The target is an SsgA family sporulation and cell division regulator from Streptomyces. The site is a mostly helical surface bordered by loops, and the binder is a nanobody, numbered sequentially rather than by an antibody scheme. All structures and changes in binding described here are predictions, not measurements.

Target sequence: MTTVEQDEPRAAVPDEQDARPIDVAQVDADTAWALEIRFDVPDRPTIDVRTLRIAGALNLLVREGLGEENPDFRALHREADGLLKIDTSALTDTQAYDHCRALARIARTFCLVYSRTRRHH

Starting binder: QVQLQESGGGLVQPGGSLRLSCAASGSRFDTDVIGWYRQVPGKERELVATIIGYGTFIFADSARGRFTISRGNAKNTVYLQMNNLKPEDTAVYYCWSYDWGRGGSETWGQGTQVTVSS

Here is the predicted structure of the unmutated complex.
């Protein structure tokens, strides 16, 4: 049941749309895929799709400022910002996979914080 | 909802350049993923490039070093600059958007034809 029911069209509709929850289940699935122990580098198109989804979710979590007041999380924010600025065009398949895994480790951490915050009353 | 309008396609000689534009009305530029796919008839769509916030990603191997994705001064406009075009770049180019903040919704533009022929 949603508590958001708009009967006044002049409300800040984009802000309420942006309050919709992040799809934690999808983030969990993508990060689990990336962090699975493997001996082979997956095919590049699969890496790229997973990277795109993980990076998009991480960018959103970083822009929401989760844990920013906590000094332990400031280093994670800096690392996330760096990873989100990498130009993937020159990466080898192994480098692209390593980049995807790095994003996934950080995204998992932020997603856990996001989930706990959303569960507290 | 996001609405996408592409422009800038056309016919160009090998070695030439084109700049594709995507006007993404309703997009939150700082949280939405906006990018470009291309499709040759009879083949699956190929991811070419995206912008996530201010970060840029080039995915297609053949586009590396030749294509650049950028955001315009109007933040809801995204450009694909294509240089040193080759016949294999001939395709329909689609603007594409993914909105993590709205339950993971996906939006496609109508497509713009790029033809590179001698």
């Amino acid at each position: 049941m949603t508590t958001v029911e708009q009967d006044e069209p002049r409300a800040a509709v984009p802000d309420e749309q942006d309050a919709r929850p992040i799809d934690v289940a999808q983030v969990d699935a993508d990060t689990a895929w990336a962090l699975e122990i493997r001996f082979d580098v997956p095919d590049r198109p699969t890496i790229d799709v997973r990277t795109l989804r993980i990076a998009g979710a991480l960018n959103l979590l970083v822009r929401e400022g989760l844990g920013e007041e906590n000094p332990d999380f400031r280093a994670l924010h800096r690392e996330a910002d760096g990873l989100l600025k990498i130009d993937t065009s020159a990466l080898t398949d192994t480098q692209a996979y390593d980049h995807c895994r790095a994003l996934a480790r950080i995204a998992r951490t932020f997603c856990l914080v996001y989930s706990r915050t959303r569960r507290h009353h | 909802q996001v609405q996408l309008q592409e422009s800038g396609g056309g016919l160009v000689q090998p070695g030439g350049s084109l700049r594709l534009s995507c006007a993404a009305s309703g997009s939150r530029f700082d949280t939405d993923v906006i990018g470009w796919y291309r499709q040759v008839p009879g083949k699956e769509r190929e991811l070419v490039a995206t912008i996530i916030g201010y970060g840029t990603f080039i995915f297609a191997d053949s586009a590396r070093g030749r294509f650049t994705i950028s955001r315009g001064n109007a933040k809801n406009t995204v450009y694909l600059q294509m240089n040193n075009l080759k016949p294999e770049d001939t395709a329909v180019y689609y603007c594409w958007s993914y909105d993590w903040g709205r339950g993971g919704s996906e939006t496609w533009g109508q497509g713009t034809q790029v033809t590179v022929s001698s």

## Round 1: G53K

The binder's G53, in CDR2, grazes target N59. With G53K, the binder is expected to bind less tightly. No reliable pose emerges, perhaps because a long lysine does not fit here.

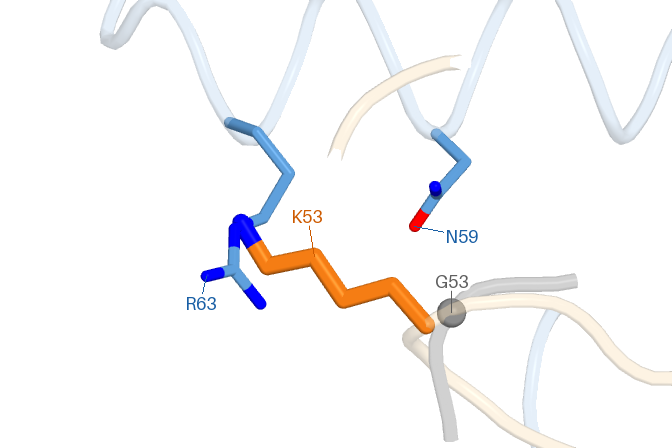
G53K overlaid on the earlier pose near target N59 and R63, with the old residue gray, the new orange and the target blue. Throughout, dashed lines are the polar contacts of just the one model drawn; the text goes by what most predictions agree on, which may be fewer bonds.

## Round 2: G55S and T56D

In CDR2, G55 brushes target L84, and T56 brushes target I86 and D87. Given G55S and T56D, the model expects diminished binding. The pose is uncertain. Serine may restrict the turn, or aspartate may repel target D87.

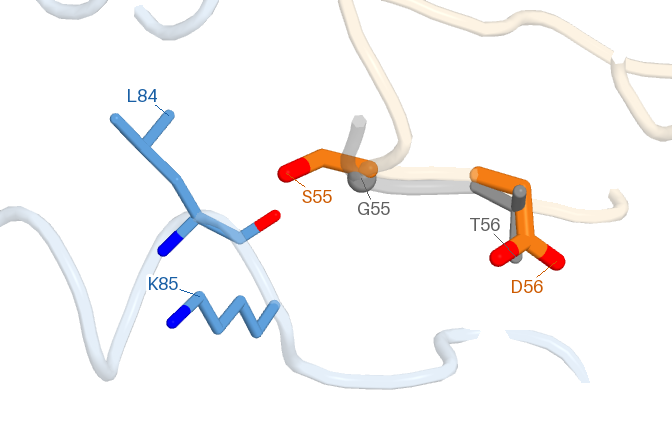
G55S and T56D overlaid on the earlier pose near target L84 and K85.

## Round 3: W100F

W100, in CDR3, lies against target Q26, R53, G56 and A57. The sequence containing W100F is predicted to bind more tightly, and becomes the current lead.

Phenylalanine keeps all those contacts except Q26. The smaller ring may let the binder settle better, since CDR2 gains a backbone hydrogen bond to target T88, although V33 and R64 lose contacts.

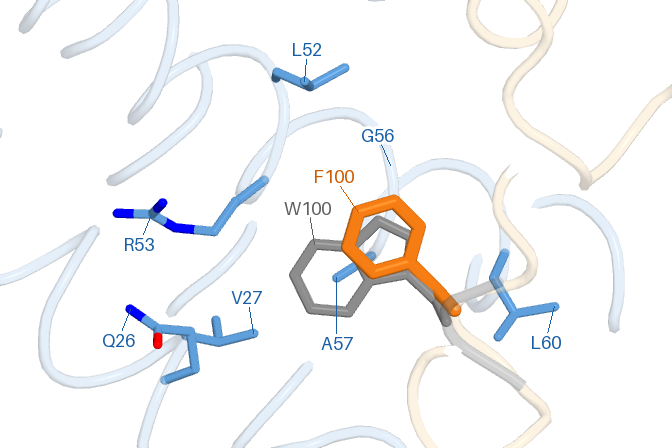
W100F with target Q26, R53, G56 and A57.

## Round 4: Y54W and R102D

Y54 in CDR2 rests on target K85, while R102 in CDR3 meets the like-charged target R20. When Y54W and R102D enter the current lead, predicted binding declines sharply. No dependable pose remains. Aspartate ought to complement the target's arginine, so tryptophan's bulk is a suspect, but the effects cannot be separated.

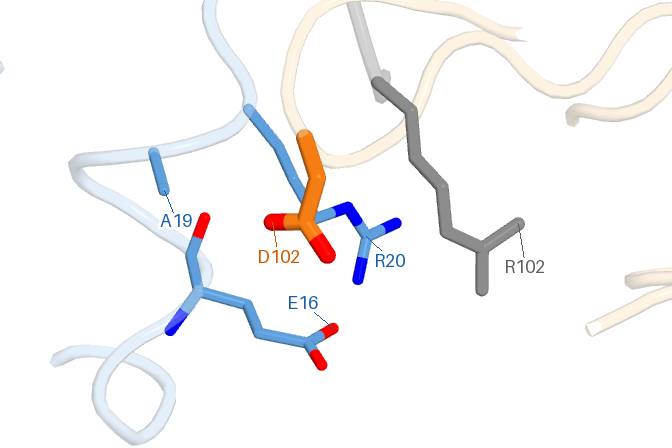
R102D overlaid on the earlier pose near target E16, A19 and R20.

## Round 5: F57G and G101E

F57 in CDR2 contacts target T51 and T88, and G101 in CDR3 skims target R20, P21 and L60. The model says F57G with G101E greatly weakens the interface. It cannot place the binder reliably. Removing the ring may loosen CDR2, or glutamate may crowd CDR3.

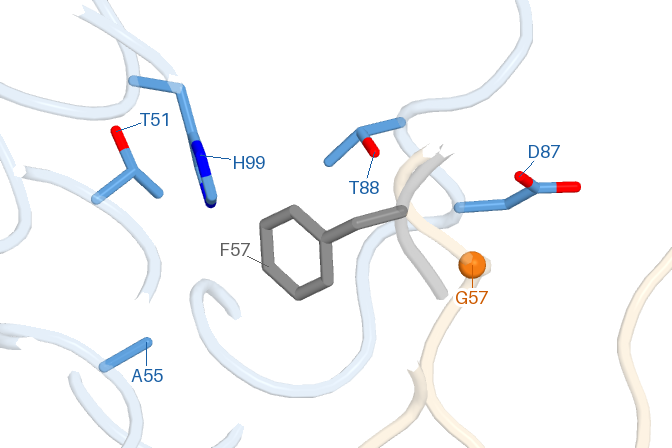
F57G overlaid on the earlier pose near target T51, D87 and T88.

## Round 6: T56G

T56 now hydrogen-bonds to target D87 and pairs its backbone with target I86 and T88. With T56G, the binder is expected to bind far less tightly. No pose is trustworthy. Glycine can make backbone bonds too, so the likely cost is lost side-chain contact and added flexibility.

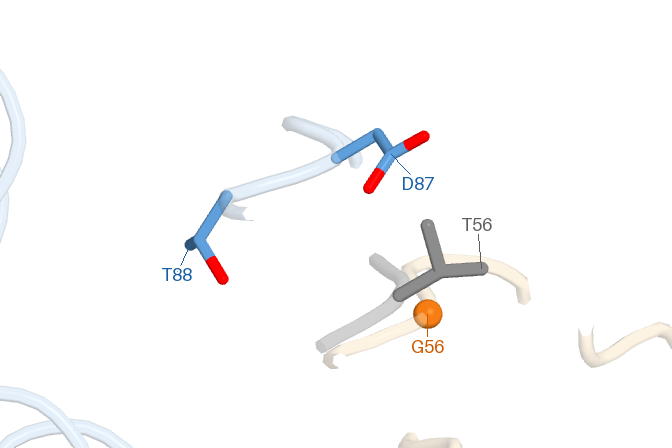
T56G with target D87 and T88.

## Round 7: I52L

I52, in CDR2, sits on target L52, A55 and N59. Given I52L, the model expects greatly diminished binding, with no clear pose. Leucine is the same size but branches farther from the backbone, which suggests that this helical patch selects for shape as well as hydrophobicity.

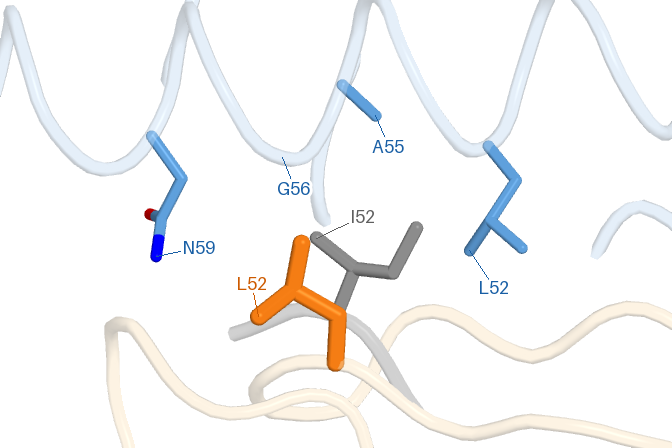
I52L with target L52, A55, G56 and N59.

## Round 8: T56L and R102Y

T56 bonds to the target's I86–T88 stretch, and R102 still lies against target R20. The sequence containing T56L and R102Y is predicted to bind more tightly, and both edits are carried forward.

The pose shifts. L56 nestles against target L84 and I86, and CDR2's backbone pairing slides along, with L56 bonding to target L84 and F57 to target I86. Y102 rests on target R20 and makes a backbone bond with target P21. Hydrophobic burial and relief of charge repulsion are both plausible contributors.

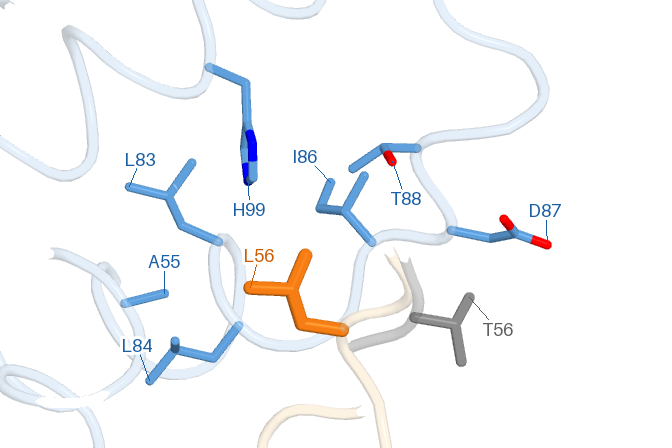
T56L with target L84, I86, D87 and H99.

## Round 9: T31S and Y102R

T31, in CDR1, hydrogen-bonds to target R20 and touches target L60 and R63, while Y102 contacts target R20 and P21. When T31S and Y102R enter the current lead, predicted binding declines.

S31 makes only glancing contacts. R102 keeps the backbone bond to target P21 but leaves target R20. Lost packing or restored positive charge could be responsible.

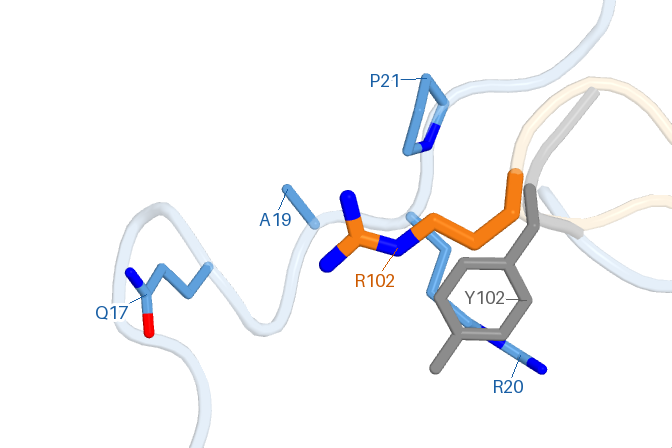
Y102R with target Q17, R20 and P21.

## Round 10: L56F and I58F

In CDR2, L56 leans on target L84 and I86, and I58 on target D48, T51 and L52. The model says L56F with I58F severely weakens the interface. No convincing pose appears; one or both rings may be too large for these spaces.

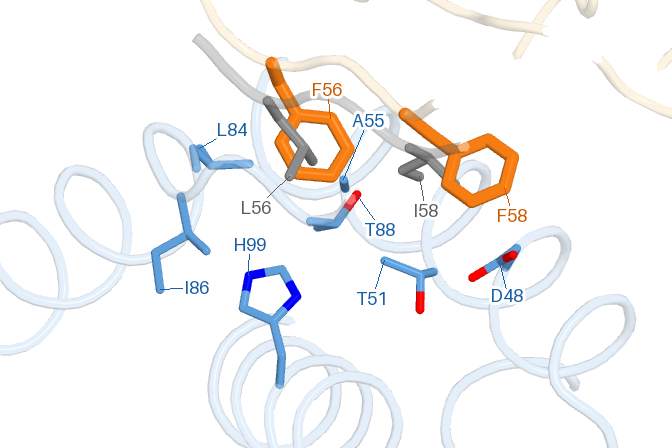
L56F and I58F with target D48, T51, L84 and I86.

## Round 11: T50N and Y102R

T50, in CDR2, touches target L52, and Y102 sits by target R20 and P21. With T50N and Y102R, the binder is expected to bind far less tightly, and its placement is unresolved. Y102R accompanied a milder loss in round 9, so a polar amide beside the target's leucine may add a penalty.

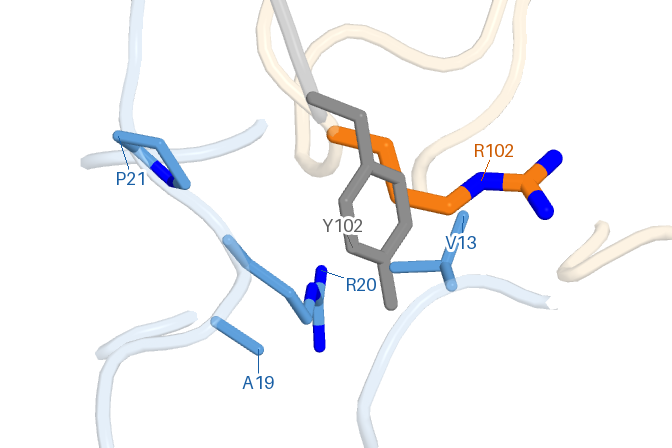
Y102R with target A19, R20 and P21.

## Round 12: Y54R and F57R

Y54 now has no lasting target contact, while F57 lies on target D87 and pairs its backbone with target I86 and T88. Given Y54R and F57R, the model expects improved binding, so both join the current lead.

R54 reaches target K85, and R57 preserves the phenylalanine's contacts, though G55 loses a backbone bond. Positive charge near target D87 may help, but no salt bridge is seen and neither edit is tested alone.

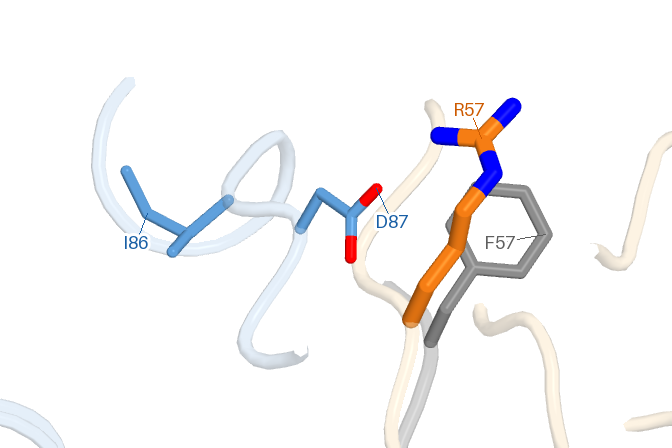
F57R with target I86 and D87.

## Round 13: D30S

D30, in CDR1, forms a salt bridge with target R63. The sequence containing D30S is predicted to bind about as tightly, and the current lead stays. Serine makes no persistent contact. The bridge seems dispensable, perhaps because binder D32 also pairs with target R63 in the current lead.

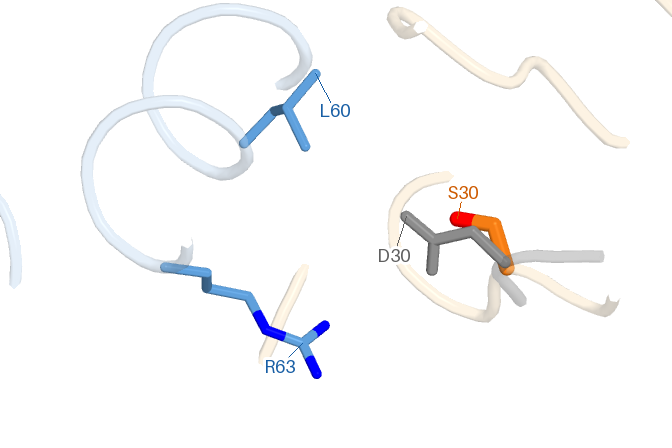
D30S with target L60 and R63.

## Round 14: G55L

G55 lightly touches target L84, K85 and I86. When G55L enters the current lead, predicted binding declines steeply, leaving no credible pose. Together with round 2, this suggests that the turn needs glycine's small size or backbone freedom.

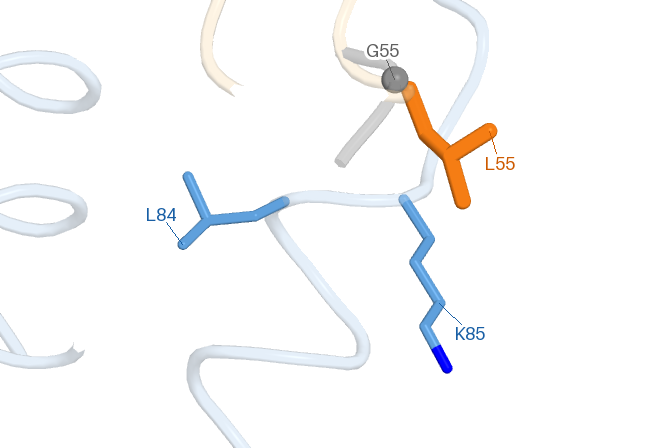
G55L with target L84 and K85.

## Round 15: Y102N

Y102 covers target R20 and P21 and bonds to the latter's backbone. The model says Y102N leaves the interface about as strong, and it is not adopted. Asparagine loses the packing but keeps the backbone bond, so being uncharged may matter more here than being aromatic.

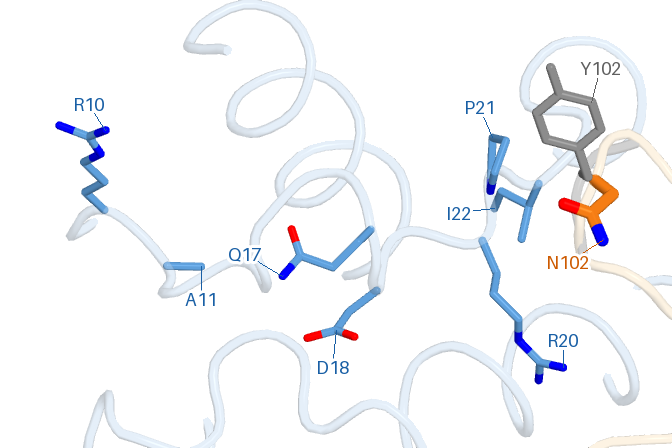
Y102N with target R20, P21 and I22.

## Round 16: F29S and T31S

In the current lead, neither F29 nor T31 of CDR1 stays in contact with the target. With F29S and T31S, the binder is expected to bind about as tightly, and the edits are not kept.

Neither serine engages the target, which probably explains the tolerance. The pose shifts, with D30 gaining a backbone hydrogen bond to target R63 and R54 leaving target K85.

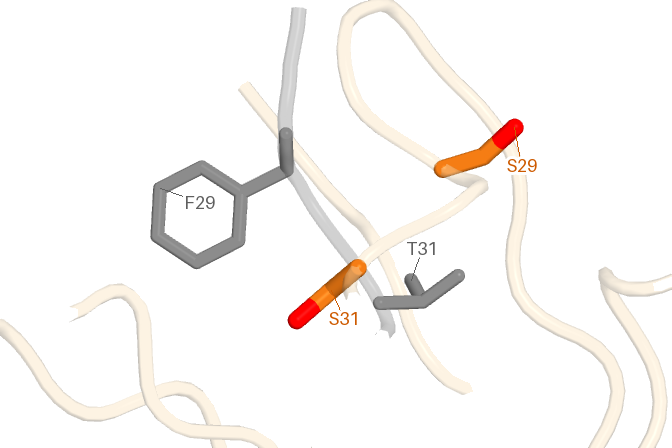
F29S and T31S, with no target residue near enough to draw.

## What the predictions favor

The best design comes from round 12 and carries Y54R, T56L, F57R, W100F and R102Y. It has a confidently modelled interface and is predicted to bind far better than the start.

Final binder: QVQLQESGGGLVQPGGSLRLSCAASGSRFDTDVIGWYRQVPGKERELVATIIGRGLRIFADSARGRFTISRGNAKNTVYLQMNNLKPEDTAVYYCWSYDFGYGGSETWGQGTQVTVSS

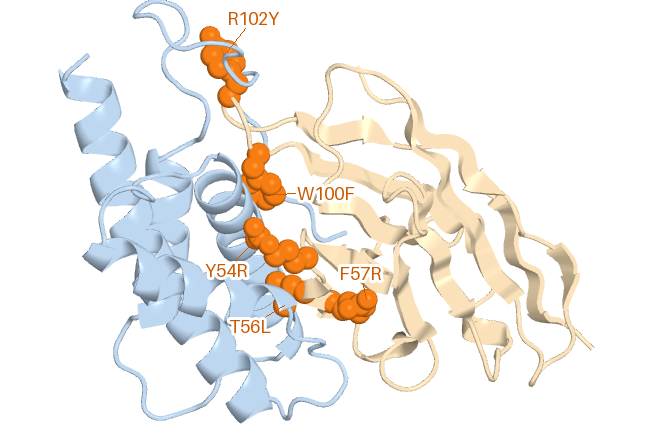
The final complex, with the target pale blue, the binder pale orange and the changed side chains as orange spheres.

The predictions favor a CDR2 whose positions 56 and 57 pair backbones with the target's L84–T88 stretch. Leucine suits binder position 56, against target L84, I86 and H99, and arginine suits 57, beside target D87, though both arrived with partner edits. Binder T50, I52, I58 and W96 surround target L52, with isoleucine preferred to leucine at binder position 52.

In CDR3, phenylalanine at 100 is favored over tryptophan against target R53, G56 and A57. Position 102 appears to suit a neutral residue that bonds to the backbone of target P21. CDR1 offers acidic partners to target R63, but tolerates serine at 29, 30 and 31 in the best design.

The predictions argue against replacing the binder's glycines at 53 and 55, or putting glycine at 56. Less certainly, since the edits were paired, they discourage added bulk at 56 and 58, asparagine at 50 and charge at 102.